The target was a DUF2188 domain-containing protein from Bradyrhizobium, with the sequence: MTKLPKYTLSHNDSRDRWELRQDKTRDLVKSFDTKADATAGGALSRALGKEGGSVKIEKISGGYQEERTFPRSADPRKSKG

The starting binder was a nanobody (VHH), with the sequence: QVQLVESGGRLVQTGGSLRLSCAASGDTSNVYEMGWFRQAPGKEREFVAAINLKSGKTYYADSVAGRFTISRDNAKNTVALQMNSLKPEDTAIYYCAAMDVGNIDGNYRYWGQGTQVTVSS

The two are predicted to dock like this:
Amino acid sequence: MTKLPKYTLSHNDSRDRWELRQDKTRDLVKSFDTKADATAGGALSRALGKEGGSVKIEKISGGYQEERTFPRSADPRKSKG
Amino acid sequence: QVQLVESGGRLVQTGGSLRLSCAASGDTSNVYEMGWFRQAPGKEREFVAAINLKSGKTYYADSVAGRFTISRDNAKNTVALQMNSLKPEDTAIYYCAAMDVGNIDGNYRYWGQGTQVTVSS
Repeated sequence: MTKLPKYTLSHNDSRDRWELRQDKTRDLVKSFDTKADATAGGALSRALGKEGGSVKIEKISGGYQEERTFPRSADPRKSKG
Repeated sequence: QVQLVESGGRLVQTGGSLRLSCAASGDTSNVYEMGWFRQAPGKEREFVAAINLKSGKTYYADSVAGRFTISRDNAKNTVALQMNSLKPEDTAIYYCAAMDVGNIDGNYRYWGQGTQVTVSS
């Protein structure tokens, strides 16, 4: 079983955007105008897709704020949405 | 235009240490992030480490966390990768890469030619 993919949601001060990047590849998954857009409802879940993932959410200053876990869609026991 | 030149790659034994360096030159005023990627023969390029040049925030791939340290020298427009506890699976060509503020796709725009790191058992 592969480990759940890890991501970081951070603010890009140079572009004034919030970026969701995969920890392993540094690939940009999605960017958002505001943190509120990124953290609203199912926005992160939709960006991650059925593989799910764990997202470290930074403060605008770059420090750790929280982490949200989105399980794989193939896990019928729970979904956070 | 930004040019990146890596140095420091060589053959080392398992458990050894190595320091890679990358110097950026040219129109570097808008470079926001620099990082290291690696590619072994027959494999896809993978992320190793990155540093934000304004804030100093660092990020590491899980496979190297705790063993590698990225650092910057803003006065020389260089970044370094200190590689400790090297393993044979760290064998690869290591590429320096940079991202500037005009890179709206979020991809690293500038790449060095690479420096070979070989870790023998």

The site comprised strands and adjoining loops rich in charged residues. Target R26 formed a salt bridge with binder E33 and lay against binder F47 and Y108. The binder's Y32 rested on target S14, its K57 paired with target E58, and its CDR3 backbone hydrogen-bonded to target R15 and R21. Residues are numbered sequentially along each chain, without an antibody scheme. All structures and changes in binding were computed, and none was verified by experiment. Each variant was built on the best design so far, called the template.

The first variant, Y59->L/V101->L, altered a CDR2 tyrosine that grazed target R26 and a CDR3 valine at the edge of target S14 and R15. Predicted affinity increased, and this became the template. In a shifted pose, L59 lay against target R26, while L101 covered target S14 and R15 and made a backbone hydrogen bond to the latter. Binder N52, D62 and N107 gained polar contacts with target S14, K56 and L28, respectively. The leucines may have seated the loops better, though their effects were not separated.

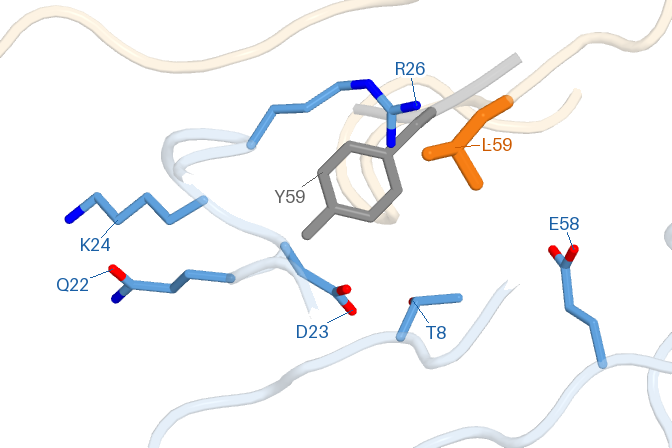
Y59->L near target R26 and E58, with the old side chain gray, the new one orange and target residues blue. These views use one predicted model apiece and draw its polar contacts as dashes; the description keeps to bonds found in a majority of the models.

In Y32->K/N107->S, the CDR1 tyrosine had hydrogen-bonded to target N12 and R15 and rested on S14 and R15, while the CDR3 asparagine had bonded to the target L28 backbone. Computed binding went down. K32 kept only target S14, and S107 found no lasting partner. A lysine near target R15 may have been repelled, and serine was probably too short.

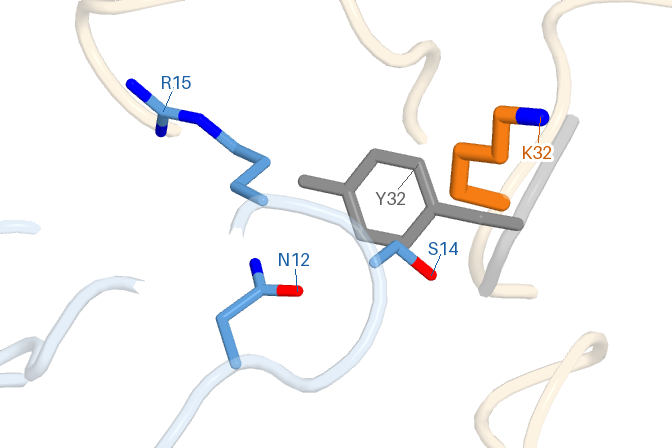
Y32->K beside target N12, S14 and R15.

The single swap N107->W replaced the same amide that bonded to the target L28 backbone. It was expected to reduce affinity. Tryptophan leaned on target D27 instead, and binder N52 lost its bond to target S14. A bulky ring against an acidic residue was apparently a poor exchange for these hydrogen bonds.

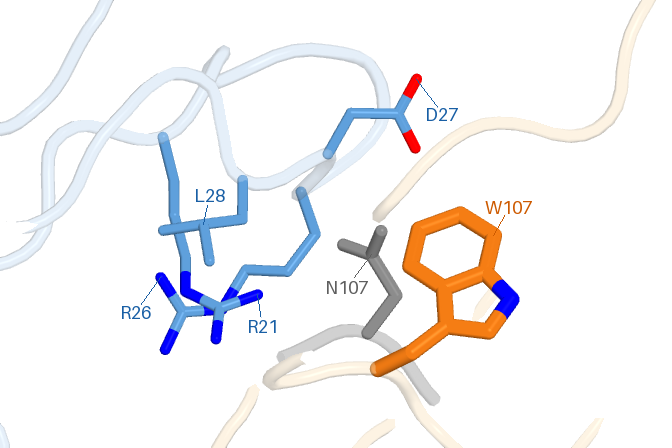
N107->W with target R21, R26, D27 and L28.

G106->S/N107->Q changed that asparagine together with a glycine whose backbone bonded to target R21. Predicted affinity was essentially unchanged, and the template was retained. S106 kept the backbone bond and added hydrogen bonds to target R15 and E19, but Q107 made no stable contact. Binder K57 gained a salt bridge to target D13, while binder M99 left target R21. Gains and losses plausibly cancelled.

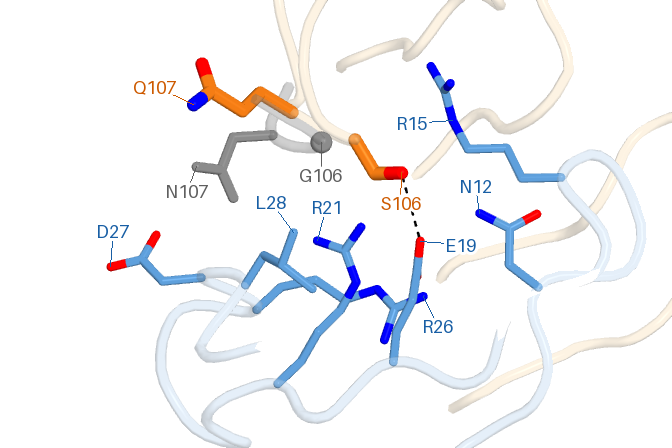
G106->S/N107->Q near target R15, E19, R21 and L28.

Y32->W enlarged the aromatic residue that engaged target N12, S14 and R15. By the model, this variant was less likely to bind. Tryptophan touched target N12 and S14 but lost R15 and the tyrosine's hydrogen bonds, and binder N52 released target S14. The larger ring probably fitted this loop poorly.

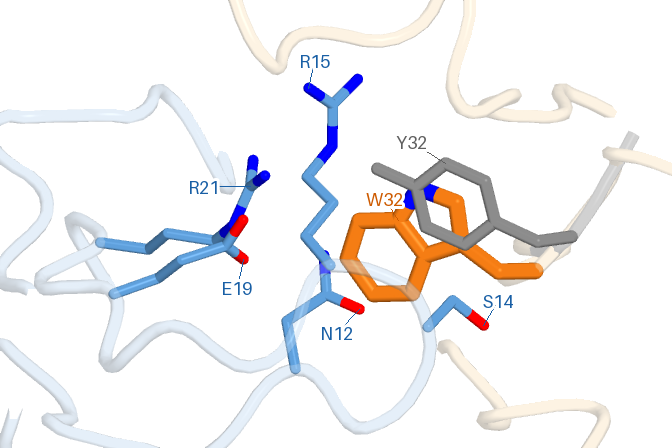
Y32->W shown with target N12, S14 and R15.

A50->D placed an acid in CDR2, where alanine had only brushed target R26. Predicted affinity rose, and the swap was carried forward. D50 formed a salt bridge with that arginine, and binder K57 gained one with target D13. The short carboxylate seemed well placed to complement a positive charge that a methyl group could not.

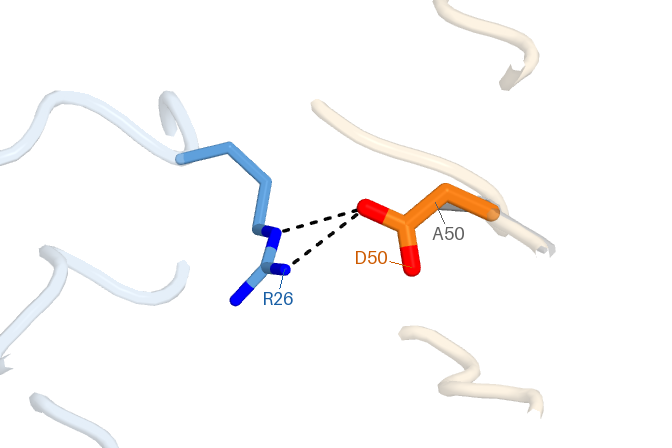
A50->D beside target R26.

M99->E/N107->P replaced a CDR3 methionine lying against target R21 and the asparagine bonded to target L28. Computed binding went down sharply. Although E99 formed a salt bridge with target R21 and P107 touched target D27, the pose moved, separating binder S55 from target D13 and breaking the bond from binder Y32 to target R15. Proline may have distorted CDR3, but the glutamate could also have contributed.

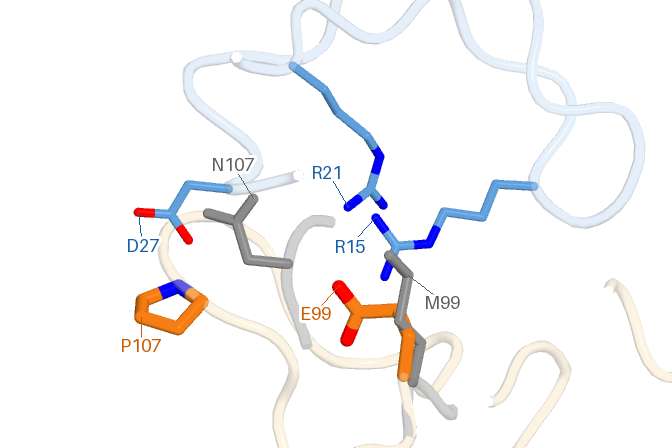
M99->E/N107->P near target R15, R21 and D27, with the old binder laid onto the new pose.

E33->D shortened the CDR1 acid paired with target R26. Predicted affinity held about level, and the swap was not adopted. D33 had no persistent contact, and binder Y32 lost its bond to target N12. The salt bridge appeared dispensable, perhaps because binder D50 already paired with the same arginine.

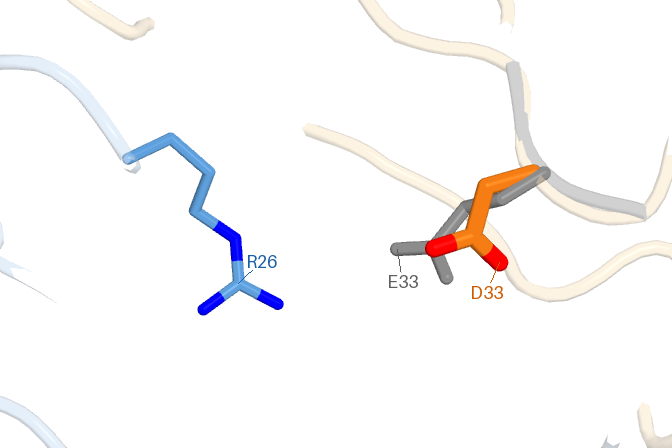
E33->D with target R26.

In L59->Y/G106->S, the leucine had rested on target R26 and the glycine backbone had bonded to target R21. Predicted affinity decreased. Y59 kept target R26 and bonded to E58, and S106 bonded to target R15, E19 and R21, but binder L101 lost its hold on target R15. Serine may have competed for that arginine, although the contacts did not clearly explain the result.

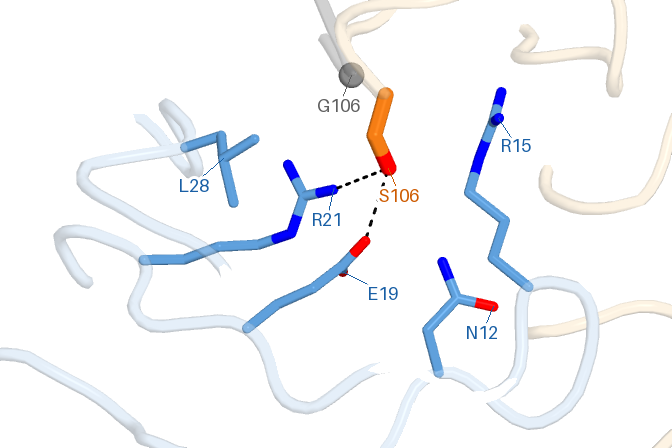
G106->S among target R15, E19 and R21.

Y32->F/S55->H removed the hydroxyl of the tyrosine bonded to target N12 and R15, and replaced a CDR2 serine bonded to target D13. The variant was much less likely to bind, by the model. F32 preserved packing without hydrogen bonds, and H55 scarcely reached target D13. Binder N52 lost target S14, and binder K57 traded target H11 and D13 for E58. Disruption of this CDR2 network was a plausible cause.

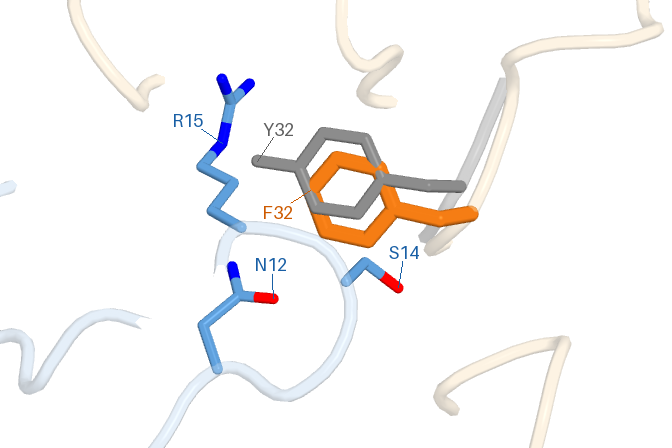
Y32->F next to target N12, S14 and R15.

N52->Y/D105->G changed the CDR2 asparagine bonded to target S14 and a CDR3 aspartate at the fringe of target L28. Predicted affinity fell steeply. Y52 lay against target N12 instead, while G105 remained peripheral. Binder S55 and K57 lost contacts with target D13, and binder N107 with target L28. The ring may have crowded a region suited to small polar groups.

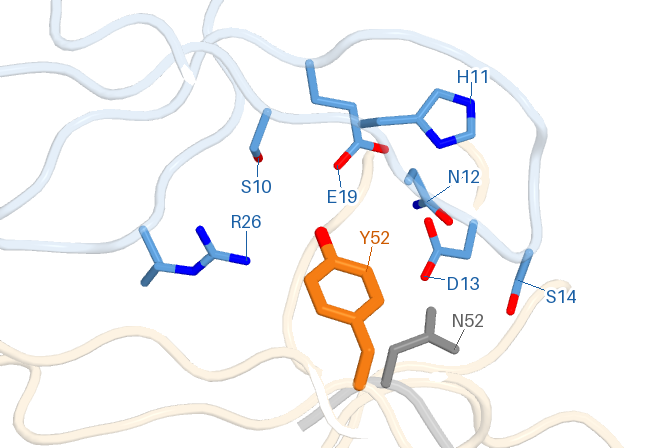
N52->Y near target N12, D13 and S14.

In K57->H/L101->M, the lysine had bonded to the backbone of target H11 and I60, paired with D13 and touched G62; the leucine had engaged target R15. The pair was expected to reduce affinity greatly. M101 reproduced the leucine's contacts, whereas H57 retained only target G62. This pointed to the lysine, whose reach and charge a shorter, mostly neutral histidine would lack.

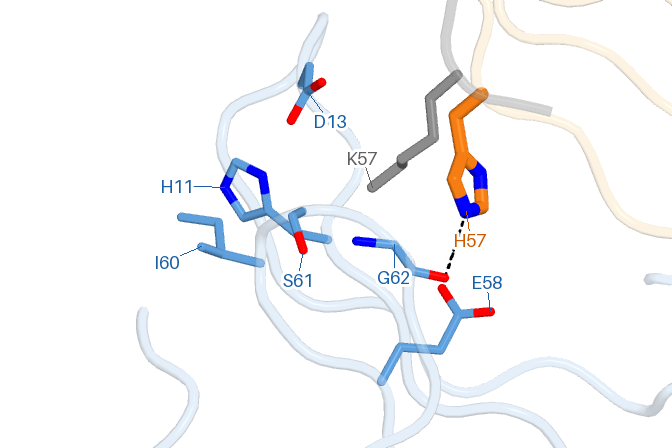
K57->H with target H11, D13, I60 and G62.

N103->D/N107->S altered two CDR3 asparagines, the first bonded through its backbone to target R15 and the second to the backbone of target L28. Computed binding dropped. D103 kept its bond, but S107 disengaged and binder Y32 lost its bond to target N12. The added charge seemingly offered nothing to offset these losses.

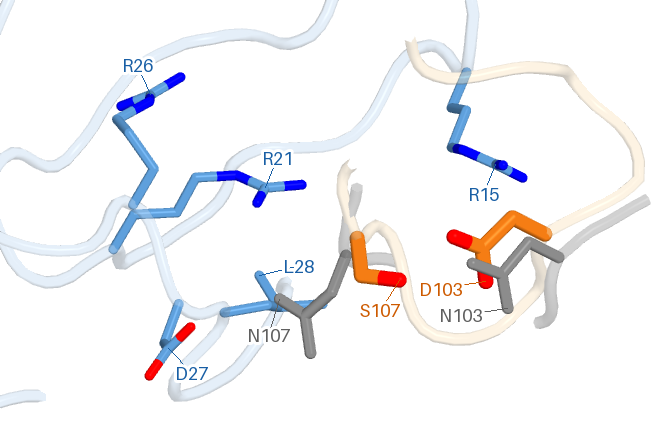
N103->D/N107->S near target R15, R21 and L28.

E33->S/G106->L replaced the acid paired with target R26 and the glycine bonded to target R21. Predicted affinity fell. L106 kept the backbone bond and touched target R15 and L28, but S33 had no steady partner, binder D50 lost its salt bridge to target R26, and binder D62 approached the like-charged target D23. Depriving that arginine of both acids probably outweighed the new packing.

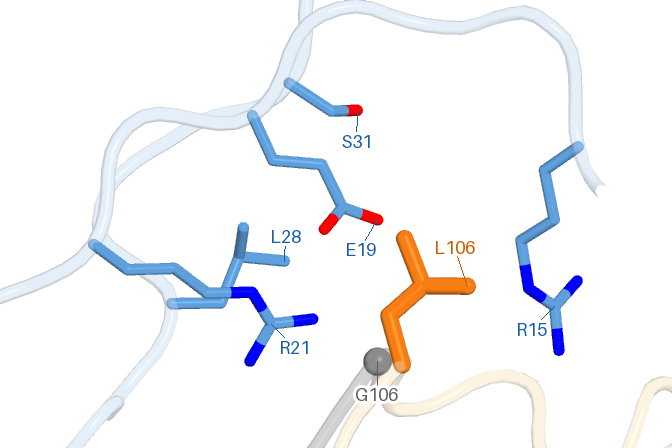
G106->L among target R15, R21 and L28.

K54->Y/D105->N involved two marginal residues, a CDR2 lysine skirting target D13 and S14 and the aspartate near target L28. The model made this variant far less likely to bind. It yielded no reliable pose, and the sparse original contacts did not explain why.

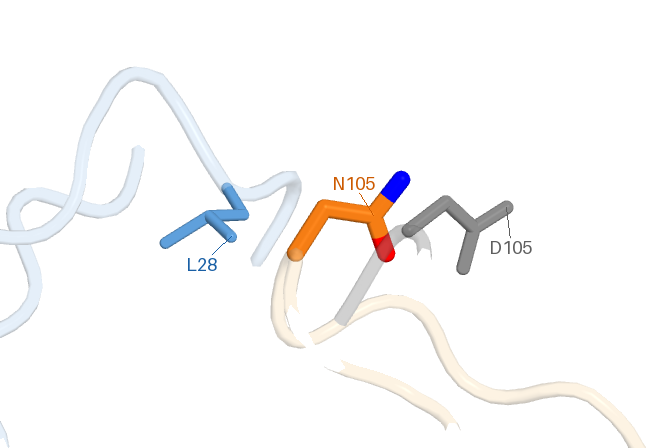
D105->N near target L28, with the variant laid onto the template's pose.

M99->E/N107->S again changed the methionine against target R21 and the asparagine bonded to target L28. Predicted affinity decreased markedly, and the binder could not be placed with confidence. Both variants containing E99 fared very poorly, which suggested that glutamate was a poor substitute for methionine's nonpolar surface, although it was never tested alone.

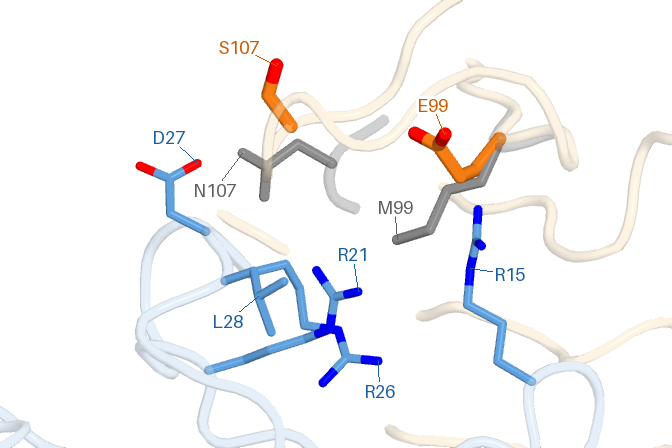
M99->E/N107->S near target R21 and L28, overlaid on the template's pose.

Y32->I/L59->H replaced the tyrosine engaging target N12, S14 and R15 and the leucine resting on target R26. Computed binding went up substantially, and this became the template. I32 packed against target S14 and R15, while H59 both touched and hydrogen-bonded to target R26 and E58. Binder F47 gained contact with target T25, and binder D62 paired with target K6 while nearing D23. Binder E33 lost its salt bridge, and binder L101 its packing. Histidine can donate and accept hydrogen bonds, so it may have suited its oppositely charged partners, but neither swap was isolated.

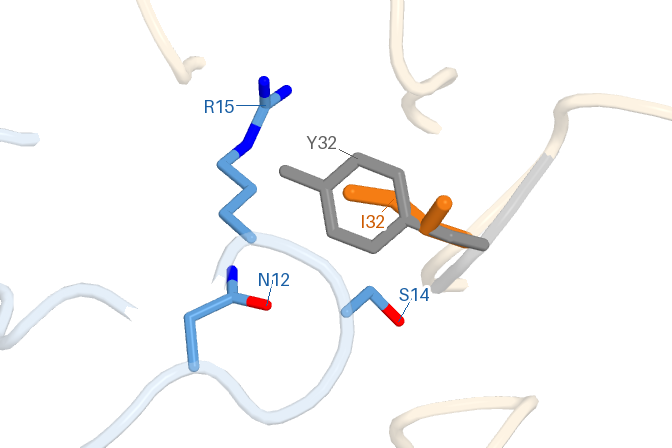
Y32->I alongside target N12, S14 and R15.

I32->V/H59->S trimmed both the isoleucine on target S14 and R15 and the histidine spanning target R26 and E58. Predicted affinity fell a long way, and no dependable pose emerged. The smaller side chains presumably could not fill the same spaces.

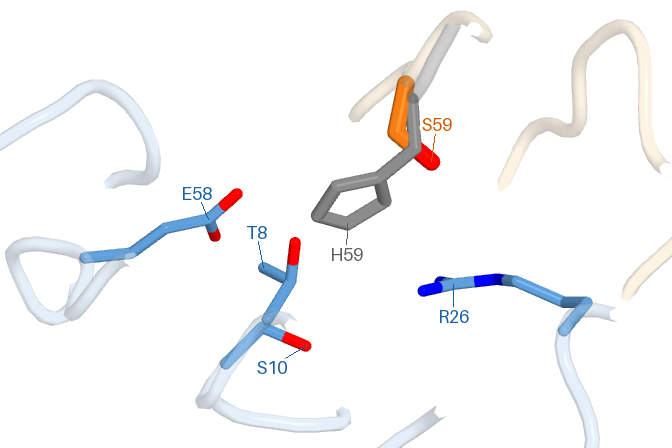
H59->S near target R26 and E58, superimposed on the template's pose.

L101->V/N107->L changed the leucine whose backbone bonded to target R15 and the asparagine bonded to target L28. These swaps were expected to reduce affinity severely, and the binding geometry was left uncertain. A leucine side chain cannot hydrogen-bond as an amide does, and restoring valine may have undone part of the first variant's gain.

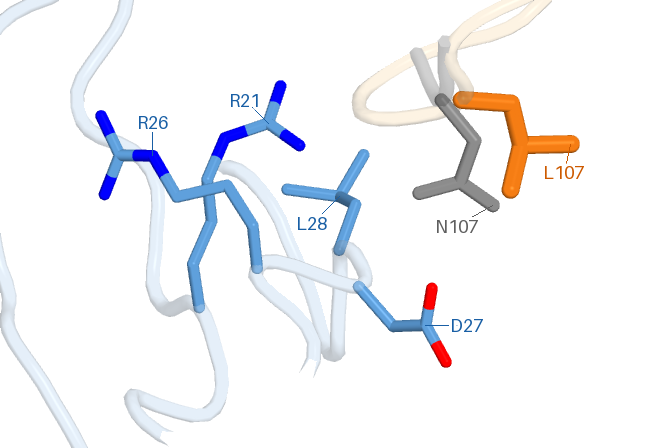
N107->L near target D27 and L28, with the variant placed on the template's pose.

The best design overall carried Y32->I/A50->D/Y59->H/V101->L, with a confidently modelled interface and predicted binding far above that of the start. Its sequence was: QVQLVESGGRLVQTGGSLRLSCAASGDTSNVIEMGWFRQAPGKEREFVADINLKSGKTHYADSVAGRFTISRDNAKNTVALQMNSLKPEDTAIYYCAAMDLGNIDGNYRYWGQGTQVTVSS

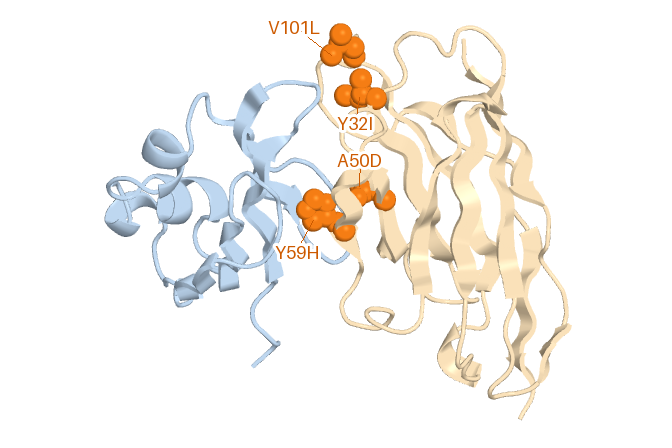
The final complex, with the target pale blue, the binder pale orange and side chains differing from the start as orange spheres.

Taken together, the predictions favored a binder that surrounded target R26 with a short acid at position 50, framework phenylalanines at 37 and 47, and a histidine at 59 that also reached target E58. Along target H11 to S14, they favored small polar side chains at binder 52 and 55 and a long cation at 57. Binder 32 appeared to need packing against target S14 and R15 more than hydrogen bonds, and binder D62 complemented target K6 and K56. CDR3 held target R15 and R21 through its backbone, with leucine preferred at 101, glycine sufficient at 106, and asparagine at 107 bonding to the target L28 backbone.

The predictions disfavored tryptophan at binder 32 or 107. Less certainly, because the swaps came in pairs, they argued against rings in place of binder N52, K54, S55 or K57, glutamate at 99, shrinking 32 and 59, replacing D105, and leaving target R26 without an acidic partner. Added contacts generally brought no predicted benefit when they disturbed this polar network.